Interviewer: The target is Differentiation-specific calcium binding protein 1 from Eutetramitia: MSECGSTCSASTTSLTKDLTKSLKMGEIELKILLEEFRNASNEEGLLEKENFFDVIKNTLSQKFDIQNSMPAFHRIYEAFDLDGNGAIDFVELATGLSTLLYGEEKDILRFVFGLIDVNGDGSVQQEEMIDFFRKFFIGQAEMNGYKLTSQRWKTLEDYLSRTFTSTDLDQNGTIEFDEFVQAVDDPDSPLGMLFLYFHSTHSAHH

The starting minibinder is: QTLEEIEKEMIKAVRRRLRRYAKKYGLSEEELERMIKRQIKKLKEFIKSFDLDSIRLFLQLMKFWKFLMR

Predicted complex (target, then binder):
Amino acid sequence: MSECGSTCSASTTSLTKDLTKSLKMGEIELKILLEEFRNASNEEGLLEKENFFDVIKNTLSQKFDIQNSMPAFHRIYEAFDLDGNGAIDFVELATGLSTLLYGEEKDILRFVFGLIDVNGDGSVQQEEMIDFFRKFFIGQAEMNGYKLTSQRWKTLEDYLSRTFTSTDLDQNGTIEFDEFVQAVDDPDSPLGMLFLYFHSTHSAHH
Amino acid sequence: QTLEEIEKEMIKAVRRRLRRYAKKYGLSEEELERMIKRQIKKLKEFIKSFDLDSIRLFLQLMKFWKFLMR
Repeated sequence: MSECGSTCSASTTSLTKDLTKSLKMGEIELKILLEEFRNASNEEGLLEKENFFDVIKNTLSQKFDIQNSMPAFHRIYEAFDLDGNGAIDFVELATGLSTLLYGEEKDILRFVFGLIDVNGDGSVQQEEMIDFFRKFFIGQAEMNGYKLTSQRWKTLEDYLSRTFTSTDLDQNGTIEFDEFVQAVDDPDSPLGMLFLYFHSTHSAHH
Repeated sequence: QTLEEIEKEMIKAVRRRLRRYAKKYGLSEEELERMIKRQIKKLKEFIKSFDLDSIRLFLQLMKFWKFLMR
């Protein structure tokens, strides 16, 4: 490395060492990720959308078949860029990757909930939850060339509205993380039914 | 892939998941069988509410979740 010398190396070691205390990623993995992040980040040290996928692809290709997962990573970036400013910092990137690579089911559910929780206050407005899934469906339909009628789009939106209204147990217009986890686990809840219907379809066994 | 083929796969998945649920929460075989019948009925009603492309969108959502959940 021709830049920064020992000062950059010490700063890199300190940041990655601190992150190993809270993340399940090892120090070597974090150092590699940080170098890729810095090489791809802008002058303000932030990772913009057009470079995000290269960093994710390089980091994850050793552990996943990434080709079939690229649409999912596009949705992850768009969900992170909630205010439209187009930038992700390293701690957010490393935290998300650690959860994806090494997280338990509850950790992954918390990660997904955090993608929707724009305010970061531990609860999500029902409209924010519905909007997140609507945007996902629109993107997937466009990517795959699915052409739904206006009536079928309305049927989908009505389903999302009913699902997340029923998930709000105290009917205060927000969904708490514990309500979300409880709904996912309950096969009789509308949200739990989705996980029941689709979660076990294993292409890996075919 | 036809809607009938997707439904058949979804029914198999429902049976597997409900067996795991019953084991986790200690349900009797009779309780499990009642749950299976109820959930298959609800699944068929769900599929009737949507067309093939809509079901494909739900499949894409769950593929995304499966990637996250491993």

Designer: Nothing here is measured; all structures and effects on binding are computed predictions.

Interviewer: Does the S49Q variant of the binder bind the target more tightly than the starting design?

Designer: No, predicted binding is essentially unchanged. S49, in the binder's second helix, only grazes target T155, while the longer glutamine reaches a hydrogen bond with target R162. Binder L43 and F46 lose contact with target Y197, which may offset that gain. The starting design remains the running best.

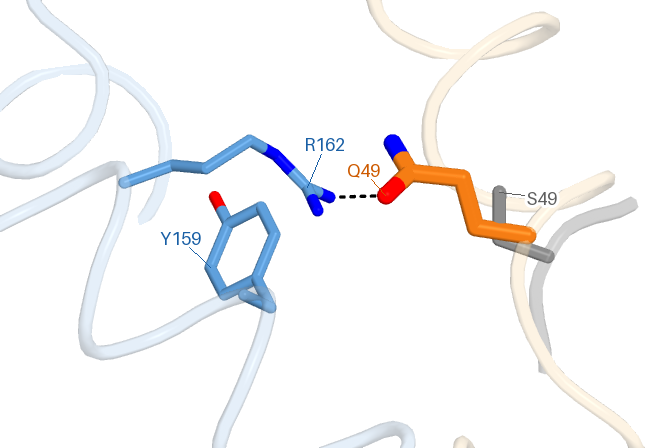
S49Q near target Y159 and R162, with the old side chain gray, the new one orange and target residues blue. Throughout, dashed lines are the polar contacts of just the one model drawn; some don't hold up in repeat predictions, and the text doesn't count them.

Interviewer: True or false: A13G with R17K makes the binder weaker.

Designer: False; its predicted binding barely shifts. Both sit in the first helix. A13 only brushes the target, so glycine has little contact to lose. Lysine keeps the arginine's positive charge and its contact with target L196, and adds hydrogen bonding to target H199. The pair is not kept.

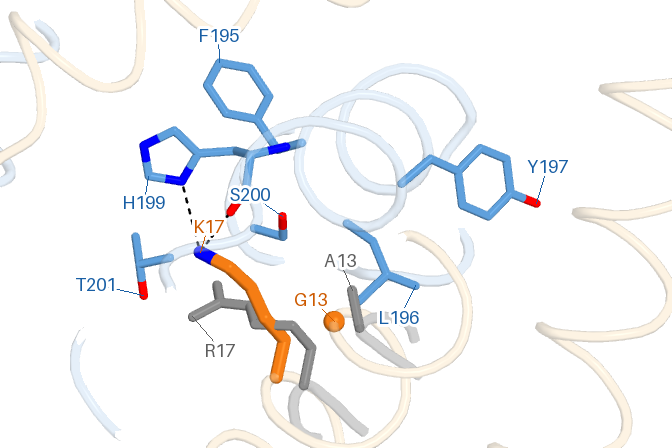
R17K and A13G beside target L196, Y197, H199 and S200.

Interviewer: Would F50V with L59A make binding worse or better?

Designer: Worse, by prediction. F50, in the loop before the binder's third helix, lies against target T155, L156 and Y159, whereas valine hardly reaches T155. In the third helix, alanine still meets target F198 as L59 did. The lost aromatic cover is the likelier cause, though both substitutions remove hydrophobic bulk and neither is tested alone. Both are dropped.

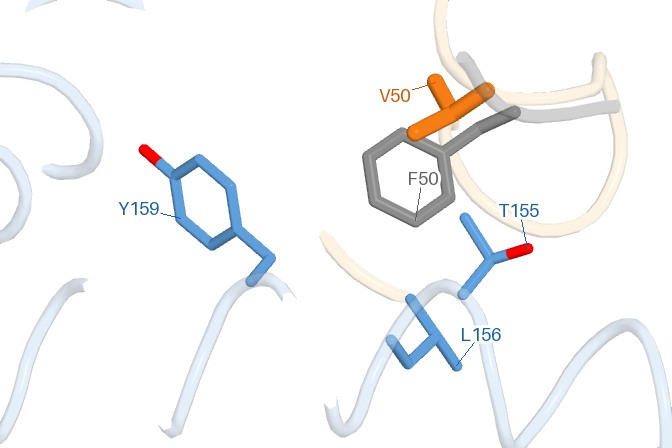
F50V with target T155, L156 and Y159.

Interviewer: Does F64W bring about stronger binding than that of the running best?

Designer: No, modelled binding about matches it. In the third helix, binder F64 touches target A72, I76 and F136. The larger tryptophan keeps F136 but trades the others for target L115 and F132. One hydrophobic fit seems to replace another, and the phenylalanine stays.

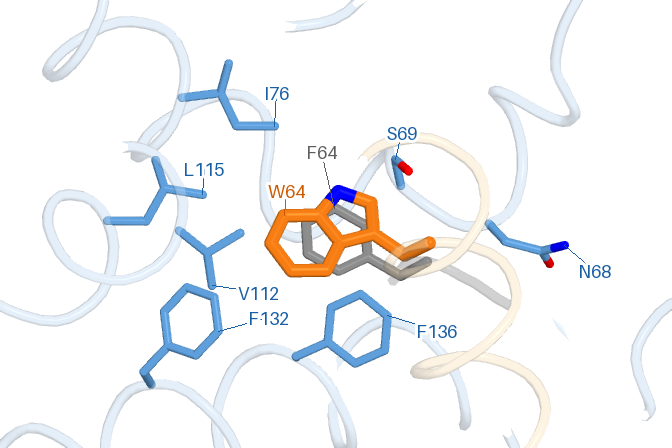
F64W among target I76, L115, F132 and F136.

Interviewer: Give a verdict on A13G with Y25E: tighter, looser or the same?

Designer: About the same, as computed. Y25, in the first helix, hydrogen-bonds to target D185. Glutamate, negative like that aspartate, makes no lasting contact with the target, and nor does the glycine. The tyrosine's bond appears dispensable in this design, but the running best is unchanged.

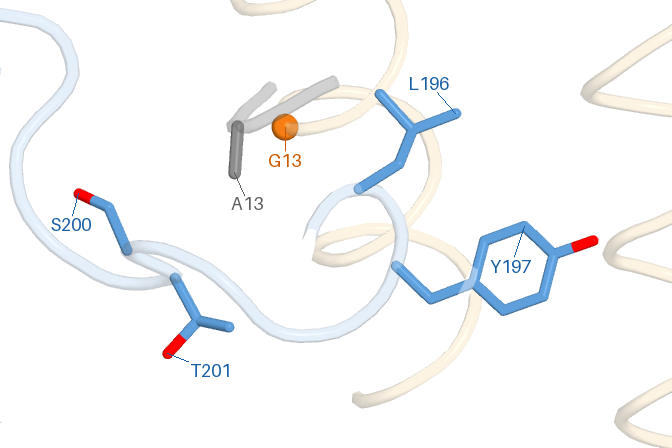
A13G near target L196, Y197 and S200.

Interviewer: Predict the effect of M69I on complex formation.

Designer: It is predicted to leave it largely unaffected. Near the end of the third helix, M69 rests against target E105, I108 and L109. The shorter, branched isoleucine holds on to L109 and meets target F195 instead of the others. Either hydrophobic side chain seems to serve, and methionine is retained.

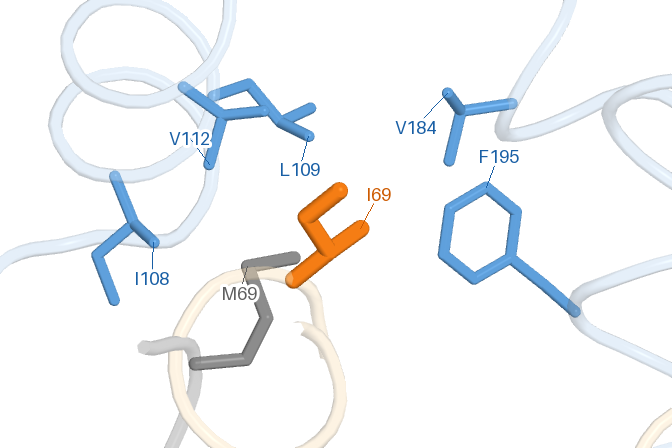
M69I near target I108, L109 and F195, with the old binder laid onto the new pose.

Interviewer: Does the variant with A13G and K66F bind more tightly than the running best?

Designer: No, binding is expected to stay much as it is. K66, in the third helix, skims target T201, H202 and S203. Phenylalanine settles against target F195 and H199, and the backbone of G13 hydrogen-bonds to target S200. Binder L57 and R70 lose contacts, perhaps cancelling these gains. Neither substitution goes forward.

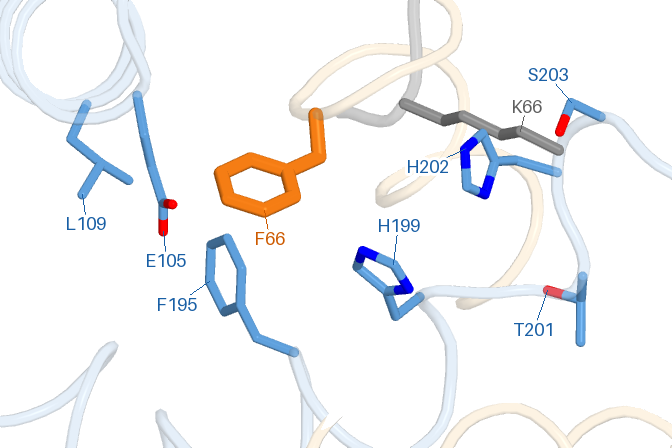
K66F with target F195, H199, T201, H202 and S203.

Interviewer: True or false: L61F weakens binding.

Designer: False; it is predicted to become far stronger. L61, midway along the third helix, sits among target F133, F136 and F137. Phenylalanine keeps F133 and F136, gives up F137, and extends to target F132, L194 and F195. A broad, flat ring probably fills this aromatic pocket more completely than leucine can. The first helix's contacts adjust too, with binder A13 now resting on target L196 and Y197. This becomes the running best.

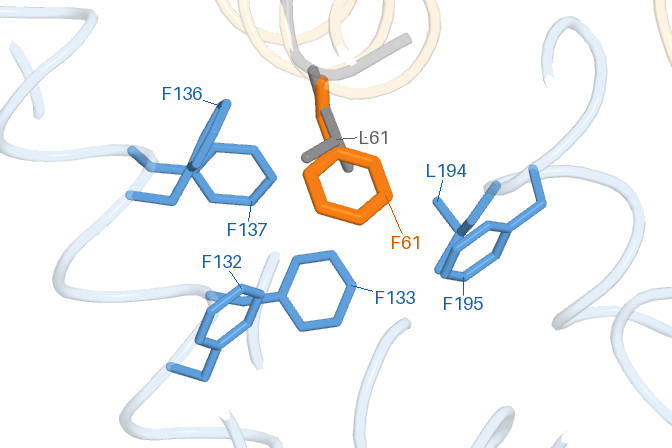
L61F among target F132, F133, F136, F137, L194 and F195.

Interviewer: Would R17K with W65T make that binder worse or better?

Designer: Far worse, the prediction says. In the running best, R17 hydrogen-bonds to the backbone of target V184 and lies along target P187, L196 and H199. Lysine loses V184 and P187, bonding instead to the backbone of target F195 and H199. In the third helix, threonine swaps the hydrophobic contacts of W65 with target V112, F195 and F198 for a hydrogen bond to H199. Either change could contribute, and the pair is discarded.

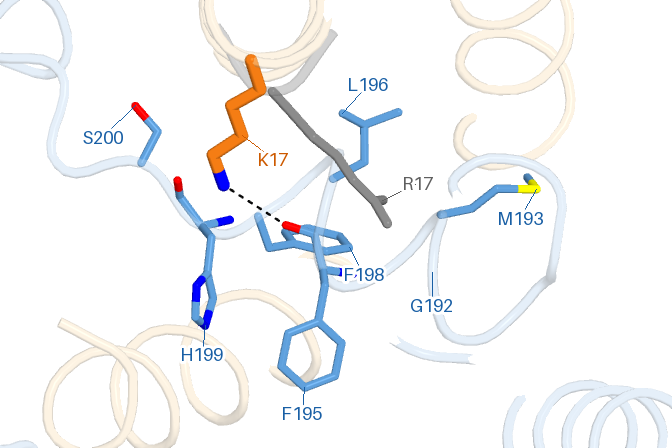
R17K beside target F195, L196 and H199.

Interviewer: Does Q60D with W65T bring about stronger binding than that of the running best?

Designer: Yes, stronger binding is predicted. Q60, in the third helix, simply leans on target Q140. Aspartate keeps that contact and hydrogen-bonds to target Q140 and N144, whose amides suit a carboxylate. This time T65 stays against target F195 and F198 and bonds to the backbone of F198. Neither substitution can be credited alone, but threonine is evidently tolerable here, which casts suspicion on R17K in the previous design. Both join L61F in the new running best.

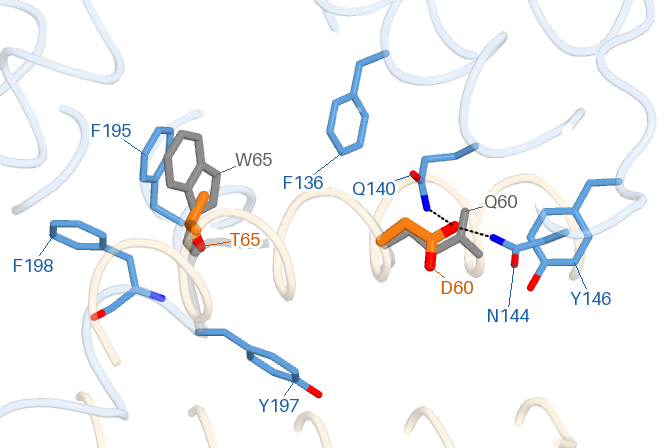
W65T and Q60D with target Q140, N144, F195 and F198.

Interviewer: Your verdict on Y25R with D51N: tighter, looser or the same?

Designer: Much looser, as modelled. Arginine might look a good partner for target D185, yet it finds no stable contact and the tyrosine's hydrogen bond is lost. In the binder's loop, D51 forms a salt bridge with target R152, which neutral asparagine can only touch. Since an earlier design tolerated Y25E, I suspect the lost bridge, but the effects are not separated. The running best stands.

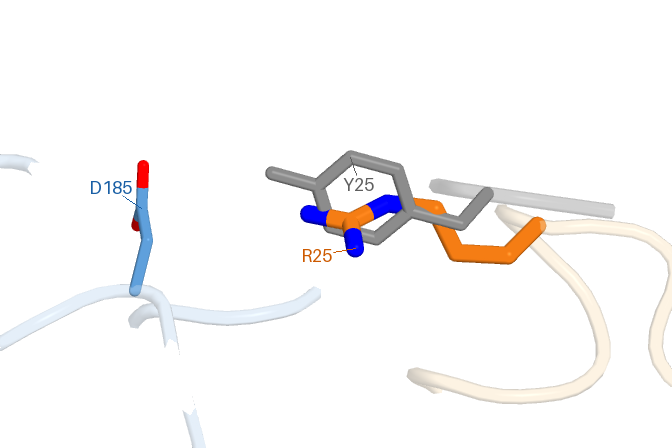
Y25R near target D185.

Interviewer: What do you predict for K63P and complex formation?

Designer: It is predicted to be strongly disfavoured. Binder K63 lies against target Y197, while the proline meets target N68 in an altered pose, and binder M10 and A13 come away from target L196. Proline has no backbone amide hydrogen, so it probably distorts the third helix, which carries much of the interface. Lysine stays.

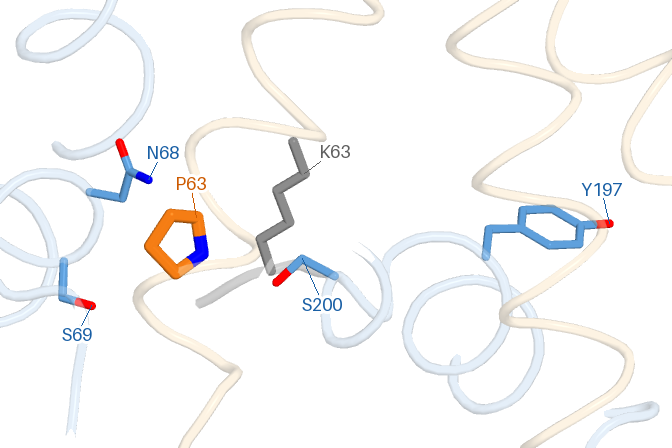
K63P with target N68 and Y197.

Interviewer: Does the variant with E9Q and L18H bind more tightly than the running best?

Designer: No, computed binding is essentially unchanged. Both are in the first helix. Position 9 only grazes target Y197, charged or not, and histidine rests on target P187 as L18 did. With those contacts preserved, the positions seem tolerant of these substitutions, which are not adopted.

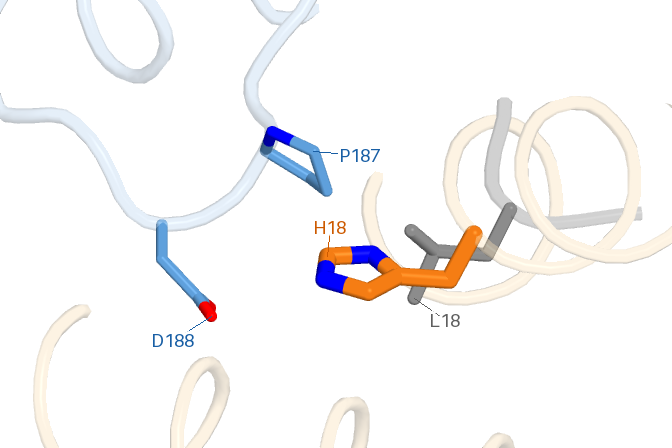
L18H beside target P187 and D188.

Interviewer: True or false: K66F alone makes the running best a weaker binder.

Designer: True; it is predicted to become much weaker. K66 now lies against target Y197. Phenylalanine goes instead to target F64 and L100, the binder sits differently, and its M10 and A13 lose target L196. The same substitution, alongside A13G, made little difference to the starting design, where K66 was scarcely engaged. Its effect apparently depends on the surrounding sequence and pose. It is not kept.

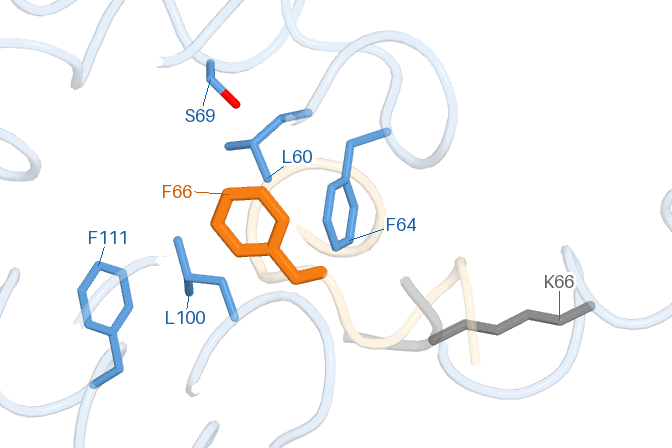
K66F near target F64 and L100, with the old binder laid onto the new pose.

Interviewer: Would R17E make binding worse or better?

Designer: Far worse, by prediction. R17 hydrogen-bonds to the backbone of target V184 and G192 and stretches across target P187, L196 and H199. Glutamate cannot donate those bonds and touches only target L196 and S200. Arginine's long, hydrogen-donating side chain seems to anchor the first helix. That also fits lysine being tolerated in the starting design, before the V184 bond appears, but not in a pair tried afterwards. Arginine stays.

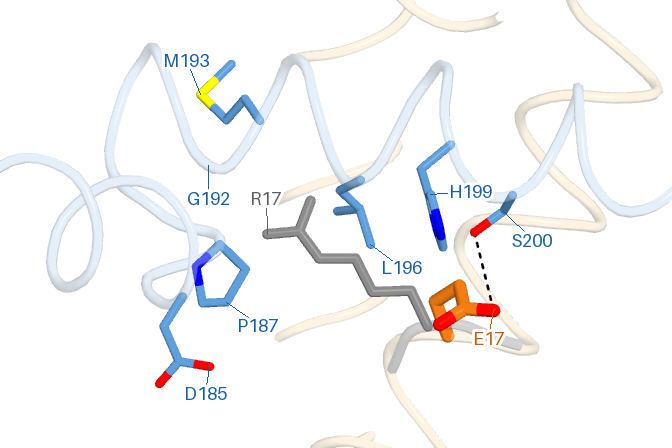
R17E with target P187, G192, L196, H199 and S200.

Interviewer: Which design is best overall?

Designer: The one carrying Q60D, L61F and W65T, which has a confidently modelled interface and is predicted to bind far better than the start: QTLEEIEKEMIKAVRRRLRRYAKKYGLSEEELERMIKRQIKKLKEFIKSFDLDSIRLFLDFMKFTKFLMR

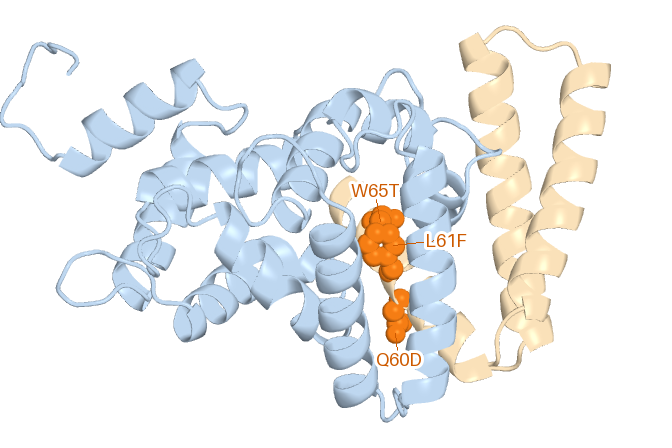
The whole final complex, with the target pale blue, the binder pale orange and side chains that differ from the start as orange spheres.

Interviewer: What does this target want from a binder?

Designer: The predictions favour an intact third helix presenting hydrophobic side chains, notably L57, F58, F61 and F64, to the target's aromatic surface. The clearest preference is phenylalanine over leucine at 61, reaching target F132, F133, F136, L194 and F195. Aspartate at 60, bonding to target Q140 and N144, is favoured together with threonine at 65.

They also favour arginine at 17, donating hydrogen bonds to the target backbone. With less certainty, because the substitutions come in pairs, they favour a large hydrophobic residue at 50 against target L156 and Y159, and a negative charge at 51 facing target R152.

Binder positions 9, 13, 18, 49, 64 and 69 accept the substitutions tried without predicted gain, so a new contact alone is no assurance of improvement. Avoid glutamate at 17, proline at 63, and phenylalanine at 66 once the lysine there lies against target Y197.